Designing a nanobody against ThiS

The target is the bacterial sulfur carrier protein ThiS: MNLIVNGQPASFSFESGTVLDLLHAYSLEQKMVVVEIDGSIVPKPDWAATQLENGQRIELVHFVGGG

The starting binder is a nanobody of 121 residues: QWQLVESGGGLVQAGGSLRLSCTASGFTLGIHHAAWYRQTAGNEREWVAFILRDGTTYYAKSVKGRFTISRDNAKNTVYLQMNSLKPEDTAVYYCATVRRDEDTGAWVDYWGQGTPVTVSS

Folding the sequences together gives this model.
Amino acid sequence: MNLIVNGQPASFSFESGTVLDLLHAYSLEQKMVVVEIDGSIVPKPDWAATQLENGQRIELVHFVGGG
Amino acid sequence: QWQLVESGGGLVQAGGSLRLSCTASGFTLGIHHAAWYRQTAGNEREWVAFILRDGTTYYAKSVKGRFTISRDNAKNTVYLQMNSLKPEDTAVYYCATVRRDEDTGAWVDYWGQGTPVTVSS
């Protein structure tokens, strides 16, 4: 699957996947993160059920929190 | 350099109100996402509220309906209005923002030093 993540082209081995799958690929599933798809916020309860589509623009905005 | 400074914390009775302020220097806060987090001793920071760069707001379930995040771009400041305070709201409150590192595509966070809030019963 090919996406635009944080303004950069990104390719993933999964052919279909959810927002949660994408977060796993970035090791962000247990972090406080704002997920936006094509300018729309995806709330955390919806991550596991929200399907990704090839070519979507995704922002993974994350506060490291480890300060 | 980017700095965030929180103020407005203190001691308050349960049921009372406080307004926290977070003033930025070295950059324009209003074009970035901003958040309030809180932390008790021995625990990880807990997310409280977001205000996104487009003005959209979100709240943790534990504070929804009691806390309001807002922004005054003319003062380069983000606020947290805390009403109906409870003893479990006792924590150090941190303001945070993020910047995208254009070289890596990563979001890098910036934090204030925190402002302590104590809610007595």

The site on ThiS includes strand residues V34, E36 and E59 through H62, together with loop residues such as N6, M32, I41 and F63 through G66. Numbering runs sequentially along each chain, without an antibody scheme. All structures here are computed, so read every effect on binding as a prediction.

Q: Does Y58E, in the binder's CDR2 loop, enhance binding to ThiS?

A: Yes, it enhances predicted binding and becomes the running best. The starting nanobody cannot be placed reliably on the target, whereas this design can. E58 makes no consistent contact with ThiS at this stage, so the contacts leave the gain unexplained.

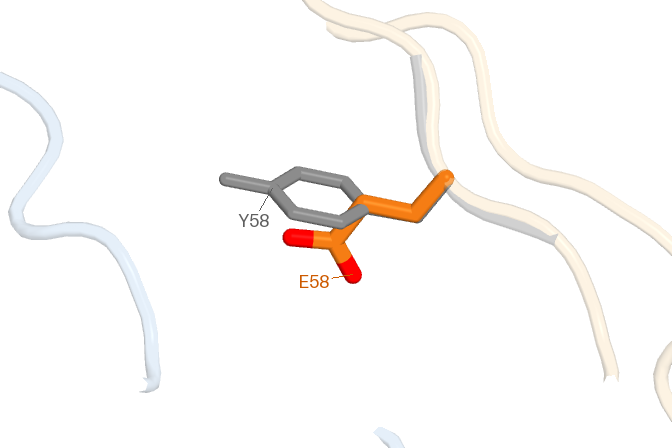
Y58E, with the old binder laid onto the new pose, the old side chain gray and the new one orange; target residues, blue in close-ups, are too distant to draw here. Here and below, any dashes link polar atoms that lie close in one sampled model; the text follows the consensus of the predictions, so the two can differ.

Q: Does H33R+L52S+D109S, one mutation in each CDR, make this a weaker binder?

A: Not weaker; it is predicted to be stronger, and all three mutations carry forward. Binder H33 hydrogen-bonds to target E36 and rests against V34, I41 and V61. R33 keeps the V61 contact and forms a salt bridge with E36. Binder L52 lies against V34 and I41, while the smaller S52 only grazes E36.

At binder position 109, both side chains touch target F63 and V64, but the hydrogen bonds move from the backbone of V64 and G65 to that of H62 and V64. The new charge pair plausibly helps, though this design alone cannot apportion the credit.

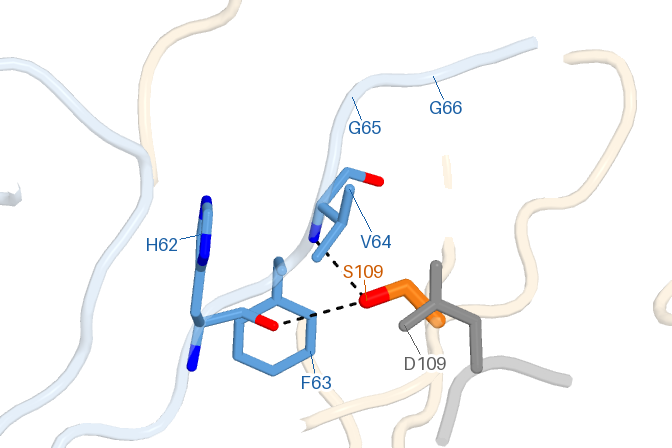
D109S beside target H62 through G66.

Q: How does F50M+R100I+S109Q fare compared with the running best?

A: It fares far worse in the prediction, with no reliable placement. Before the change, F50 in CDR2 covers target V34, E36, I41 and F63. In CDR3, R100 pairs with target E59 and hydrogen-bonds to the backbone of N6, while S109 bonds to the backbone of H62 and V64. Isoleucine cannot reproduce arginine's polar bonds, but any of the three mutations could contribute.

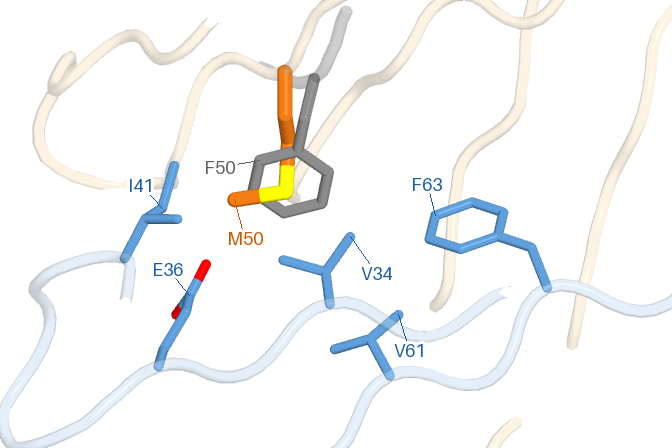
F50M among target V34, E36, I41, V61 and F63.

Q: Does R33N+V98D+T104S enhance binding?

A: No, it sharply reduces predicted binding, and no dependable pose emerges. The binder loses the positive charge facing target E36. In CDR3, an acid replaces V98, which sits against target F63, while T104 only brushes Q8 to begin with. Losing the salt bridge and putting a charge beside a nonpolar ring are both plausible causes.

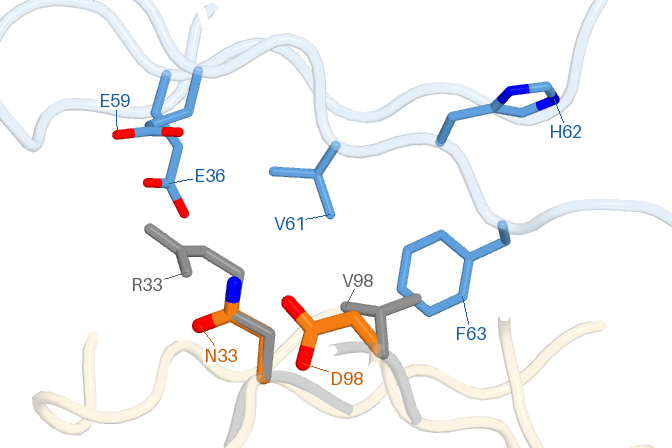
R33N and V98D laid onto the earlier pose, near target E36, E59, V61, H62 and F63.

Q: Does R100K, in CDR3, make this a weaker binder?

A: Yes, a weaker one in the model. Lysine retains the salt bridge to target E59 and still touches N6, but loses arginine's hydrogen bond to the N6 backbone. Binder W107 also loses contact with target N6 and L60. Positive charge alone appears insufficient here.

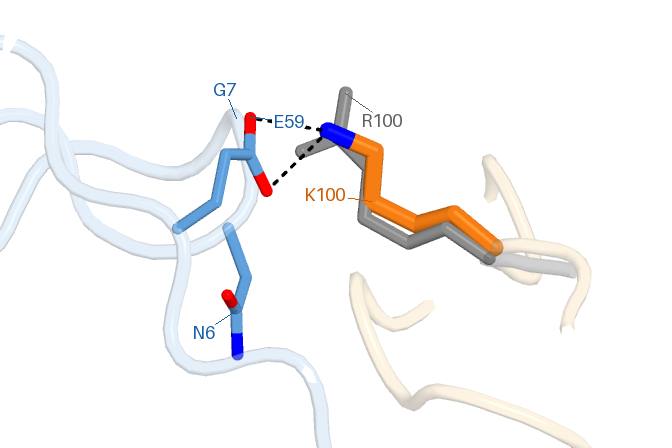
R100K beside target N6, G7 and E59.

Q: How does R100N fare against the running best?

A: It is predicted to fare worse. The short, neutral asparagine hardly reaches target N6, and both the backbone hydrogen bond and the E59 salt bridge disappear. Reach probably matters at this position.

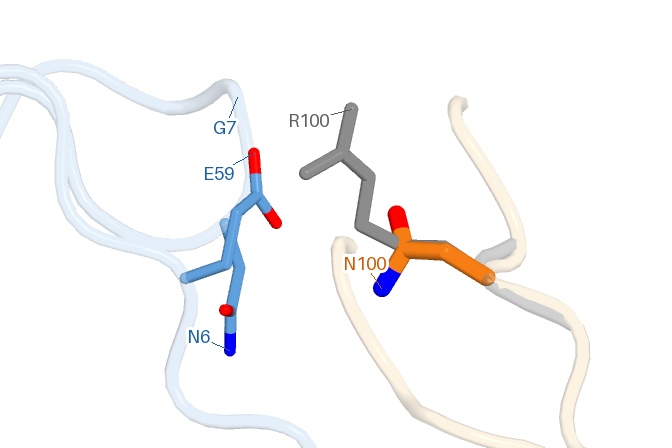
R100N beside target N6, G7 and E59.

Q: Does R100Q enhance binding?

A: No, it reduces computed binding. Glutamine keeps the hydrogen bond to the target's N6 backbone, but gives up the packing against N6 and the salt bridge with E59. Like lysine, it supplies only part of what arginine offers.

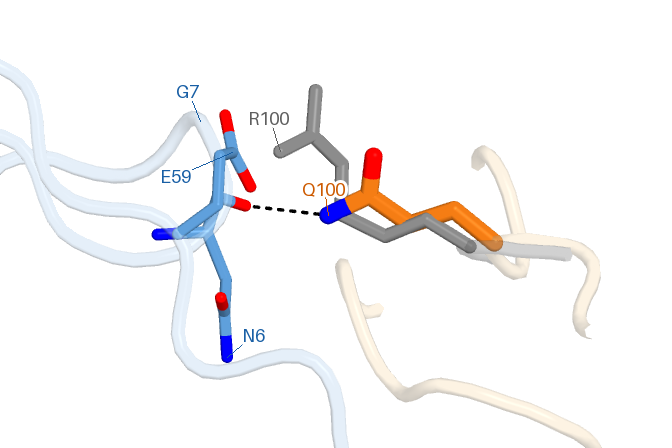
R100Q beside target N6, G7 and E59.

Q: Does F50P, in CDR2, weaken the binder?

A: Yes, it is expected to be weaker. Proline still meets target V34 and I41, but no longer reaches E36 or F63. The broad phenylalanine ring seems useful for spanning this patch, and proline may also strain the local backbone.

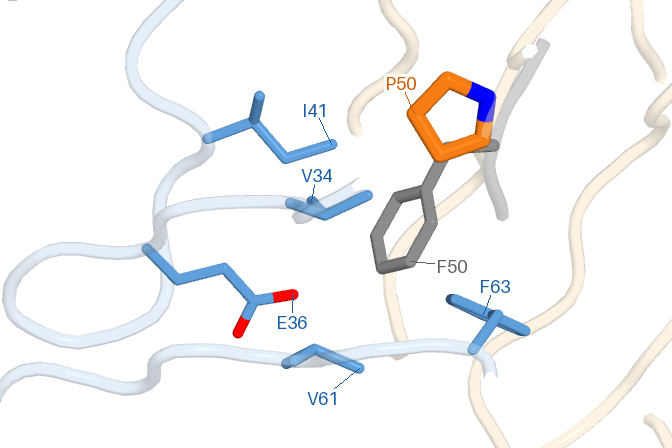
F50P among target V34, E36, I41, V61 and F63.

Q: How does V98W, in CDR3, compare with the running best?

A: It fares far worse, with no trustworthy modeled pose. Valine fits against target F63, and the much larger tryptophan probably crowds that ring. Being hydrophobic is apparently not enough.

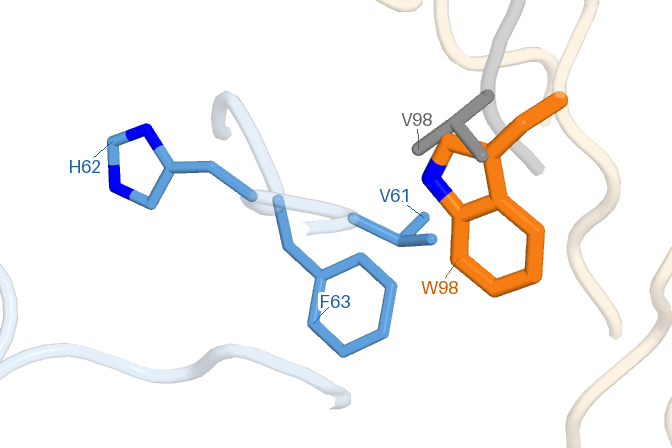
V98W beside target V61, H62 and F63.

Q: Does R33Y+F50W enhance binding?

A: No, predicted binding drops. Binder Y33 still touches target V61, but offers E36 a hydrogen bond and packing in place of a salt bridge. W50, despite its size, keeps only V34 and I41, losing E36 and F63. Binder W107 gains a hydrogen bond to target E59 while losing contact with N6, L60 and H62. Either mutation could be responsible.

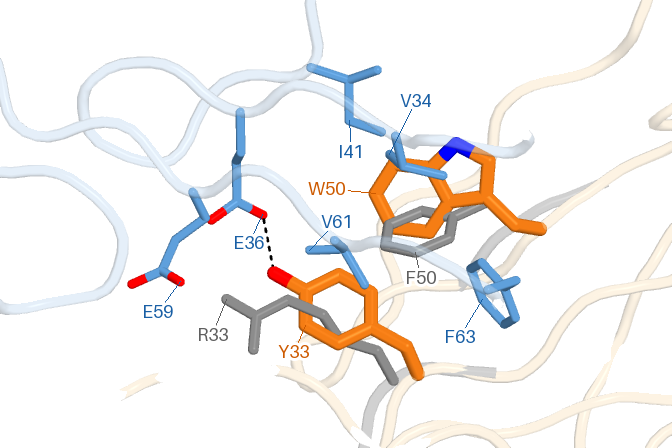
R33Y and F50W near target V34, E36, I41, E59, V61 and F63.

Q: Does R33H, restoring the original CDR1 residue, make the binder weaker?

A: Yes, it is predicted to be weaker. Histidine hydrogen-bonds to target E36 and touches V34 instead of V61, while binder F50 loses E36 and I41. Binder R53 picks up a salt bridge with E36, which evidently does not compensate. This single reversal supports a contribution from R33 itself to the earlier triple mutation.

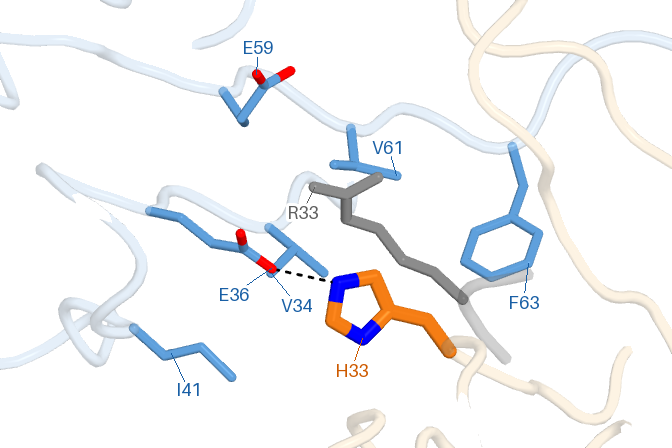
R33H near target V34, E36, I41 and V61.

Q: How does F50Y+T56A, both in CDR2, fare?

A: It fares better in the prediction and becomes the running best. Y50 preserves the ring's contacts with target V34, E36, I41 and F63, and its hydroxyl adds a hydrogen bond to E36. A56 settles against I41, which threonine only skims. Both changes look helpful, but neither is tested alone.

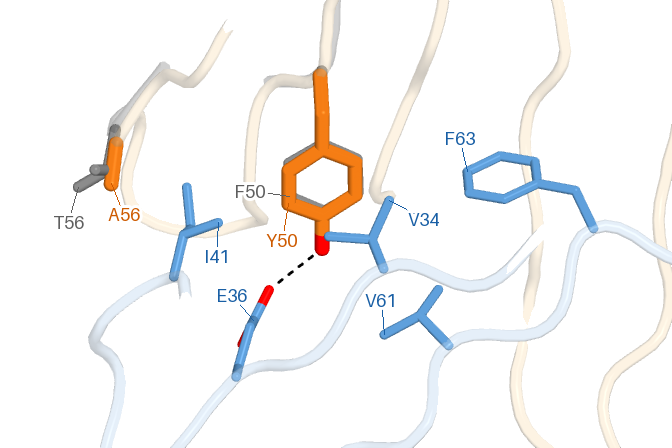
F50Y and T56A near target V34, E36, I41, V61 and F63.

Q: Does A96V+S109W, both in CDR3, enhance binding?

A: No, it greatly reduces predicted binding, leaving no convincing pose. Binder A96 and S109 both touch target F63, and S109 also bonds to the nearby backbone. Both replacements are bulkier, so crowding around F63 is a reasonable guess, although their effects cannot be separated.

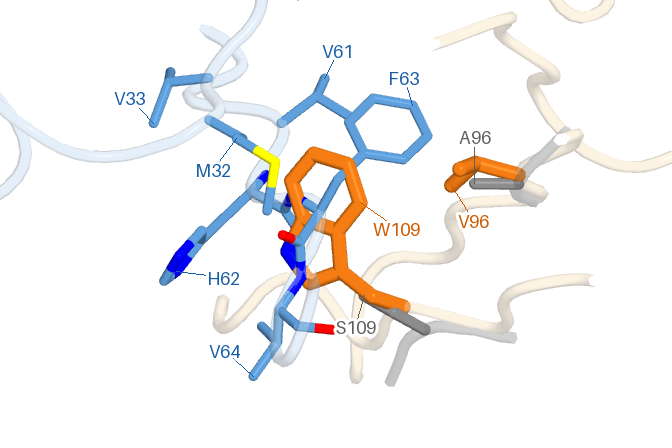
A96V and S109W laid onto the earlier pose, near target M32, V33 and V61 through V64.

Q: Does R100Y make this a weaker binder?

A: Not weaker, just about equivalent in the model, so R100 stays. Tyrosine lies against target N6 without the backbone hydrogen bond or the E59 salt bridge, and binder W107 loses its hydrogen bond to N6. The salt bridge therefore appears dispensable. Perhaps a long side chain with a broad, flat end suits this spot, but the contacts do not explain why tyrosine holds level.

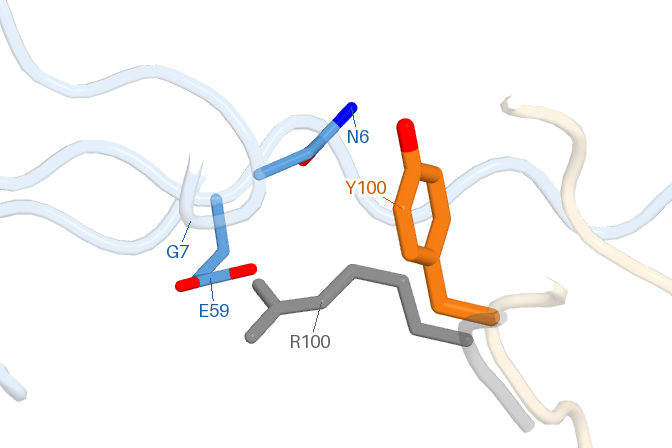
R100Y beside target N6, G7 and E59.

Q: How does Y50V fare compared with the running best?

A: It is predicted to fare far worse. Valine reaches only target V34, giving up I41, F63 and both the packing and the hydrogen bond at E36. As with proline, a small side chain seems unable to cover the patch.

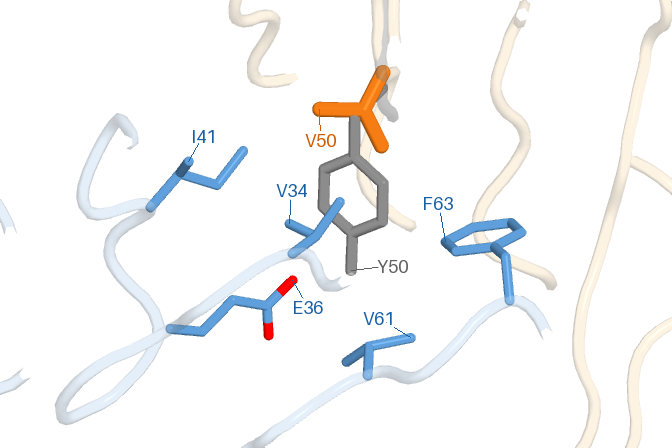
Y50V among target V34, E36, I41, V61 and F63.

Q: Does V98A enhance binding?

A: Yes, it enhances computed binding and is kept. Alanine touches target F63 just as valine does, so the contacts alone give no reason. Together with the tryptophan result, it suggests that F63 fits best against a small side chain here.

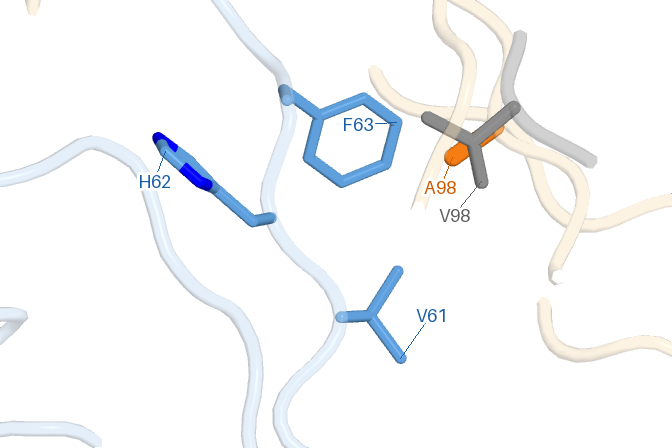
V98A beside target V61, H62 and F63.

The best design overall carries H33R+F50Y+L52S+T56A+Y58E+V98A+D109S. It is predicted to bind far better than the start, with moderate confidence in the modeled interface.

Its sequence is: QWQLVESGGGLVQAGGSLRLSCTASGFTLGIHRAAWYRQTAGNEREWVAYISRDGATEYAKSVKGRFTISRDNAKNTVYLQMNSLKPEDTAVYYCATARRDEDTGAWVSYWGQGTPVTVSS

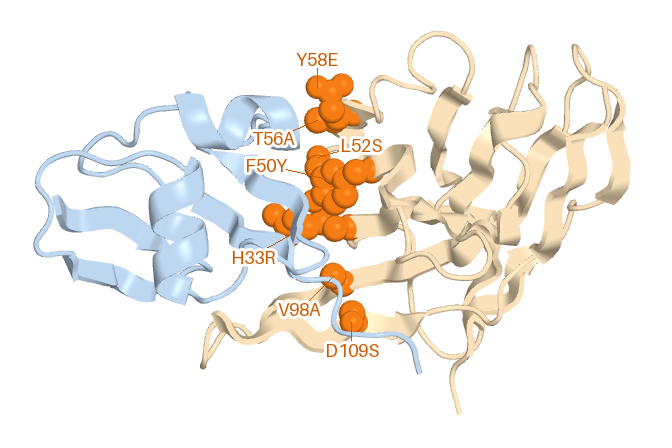
The whole final complex, with ThiS pale blue, the binder pale orange and side chains that differ from the start as orange spheres.

So what does ThiS want? The predictions favor a snug, largely nonpolar pocket for target F63, lined by the binder's small A35, A96 and A98 and its aromatic Y37, Y50 and W111. Beside it, a small polar residue, S109, bonds to the backbone of target V64. Target E36 is best served by arginine at binder position 33 and tyrosine at 50, whose ring also covers V34 and I41. In the final model, binder E58 rests against target I41 and P43.

Toward target N6 and E59, the predictions favor arginine at binder position 100, with tyrosine about equal. The unmutated W107 stretches alongside, from target N6 across E59 through H62. The choices to avoid are lysine, asparagine or glutamine at 100, histidine at 33, small replacements for the ring at 50, and added bulk around target F63. An acid facing that ring is also suspect, though it is tested only alongside other mutations.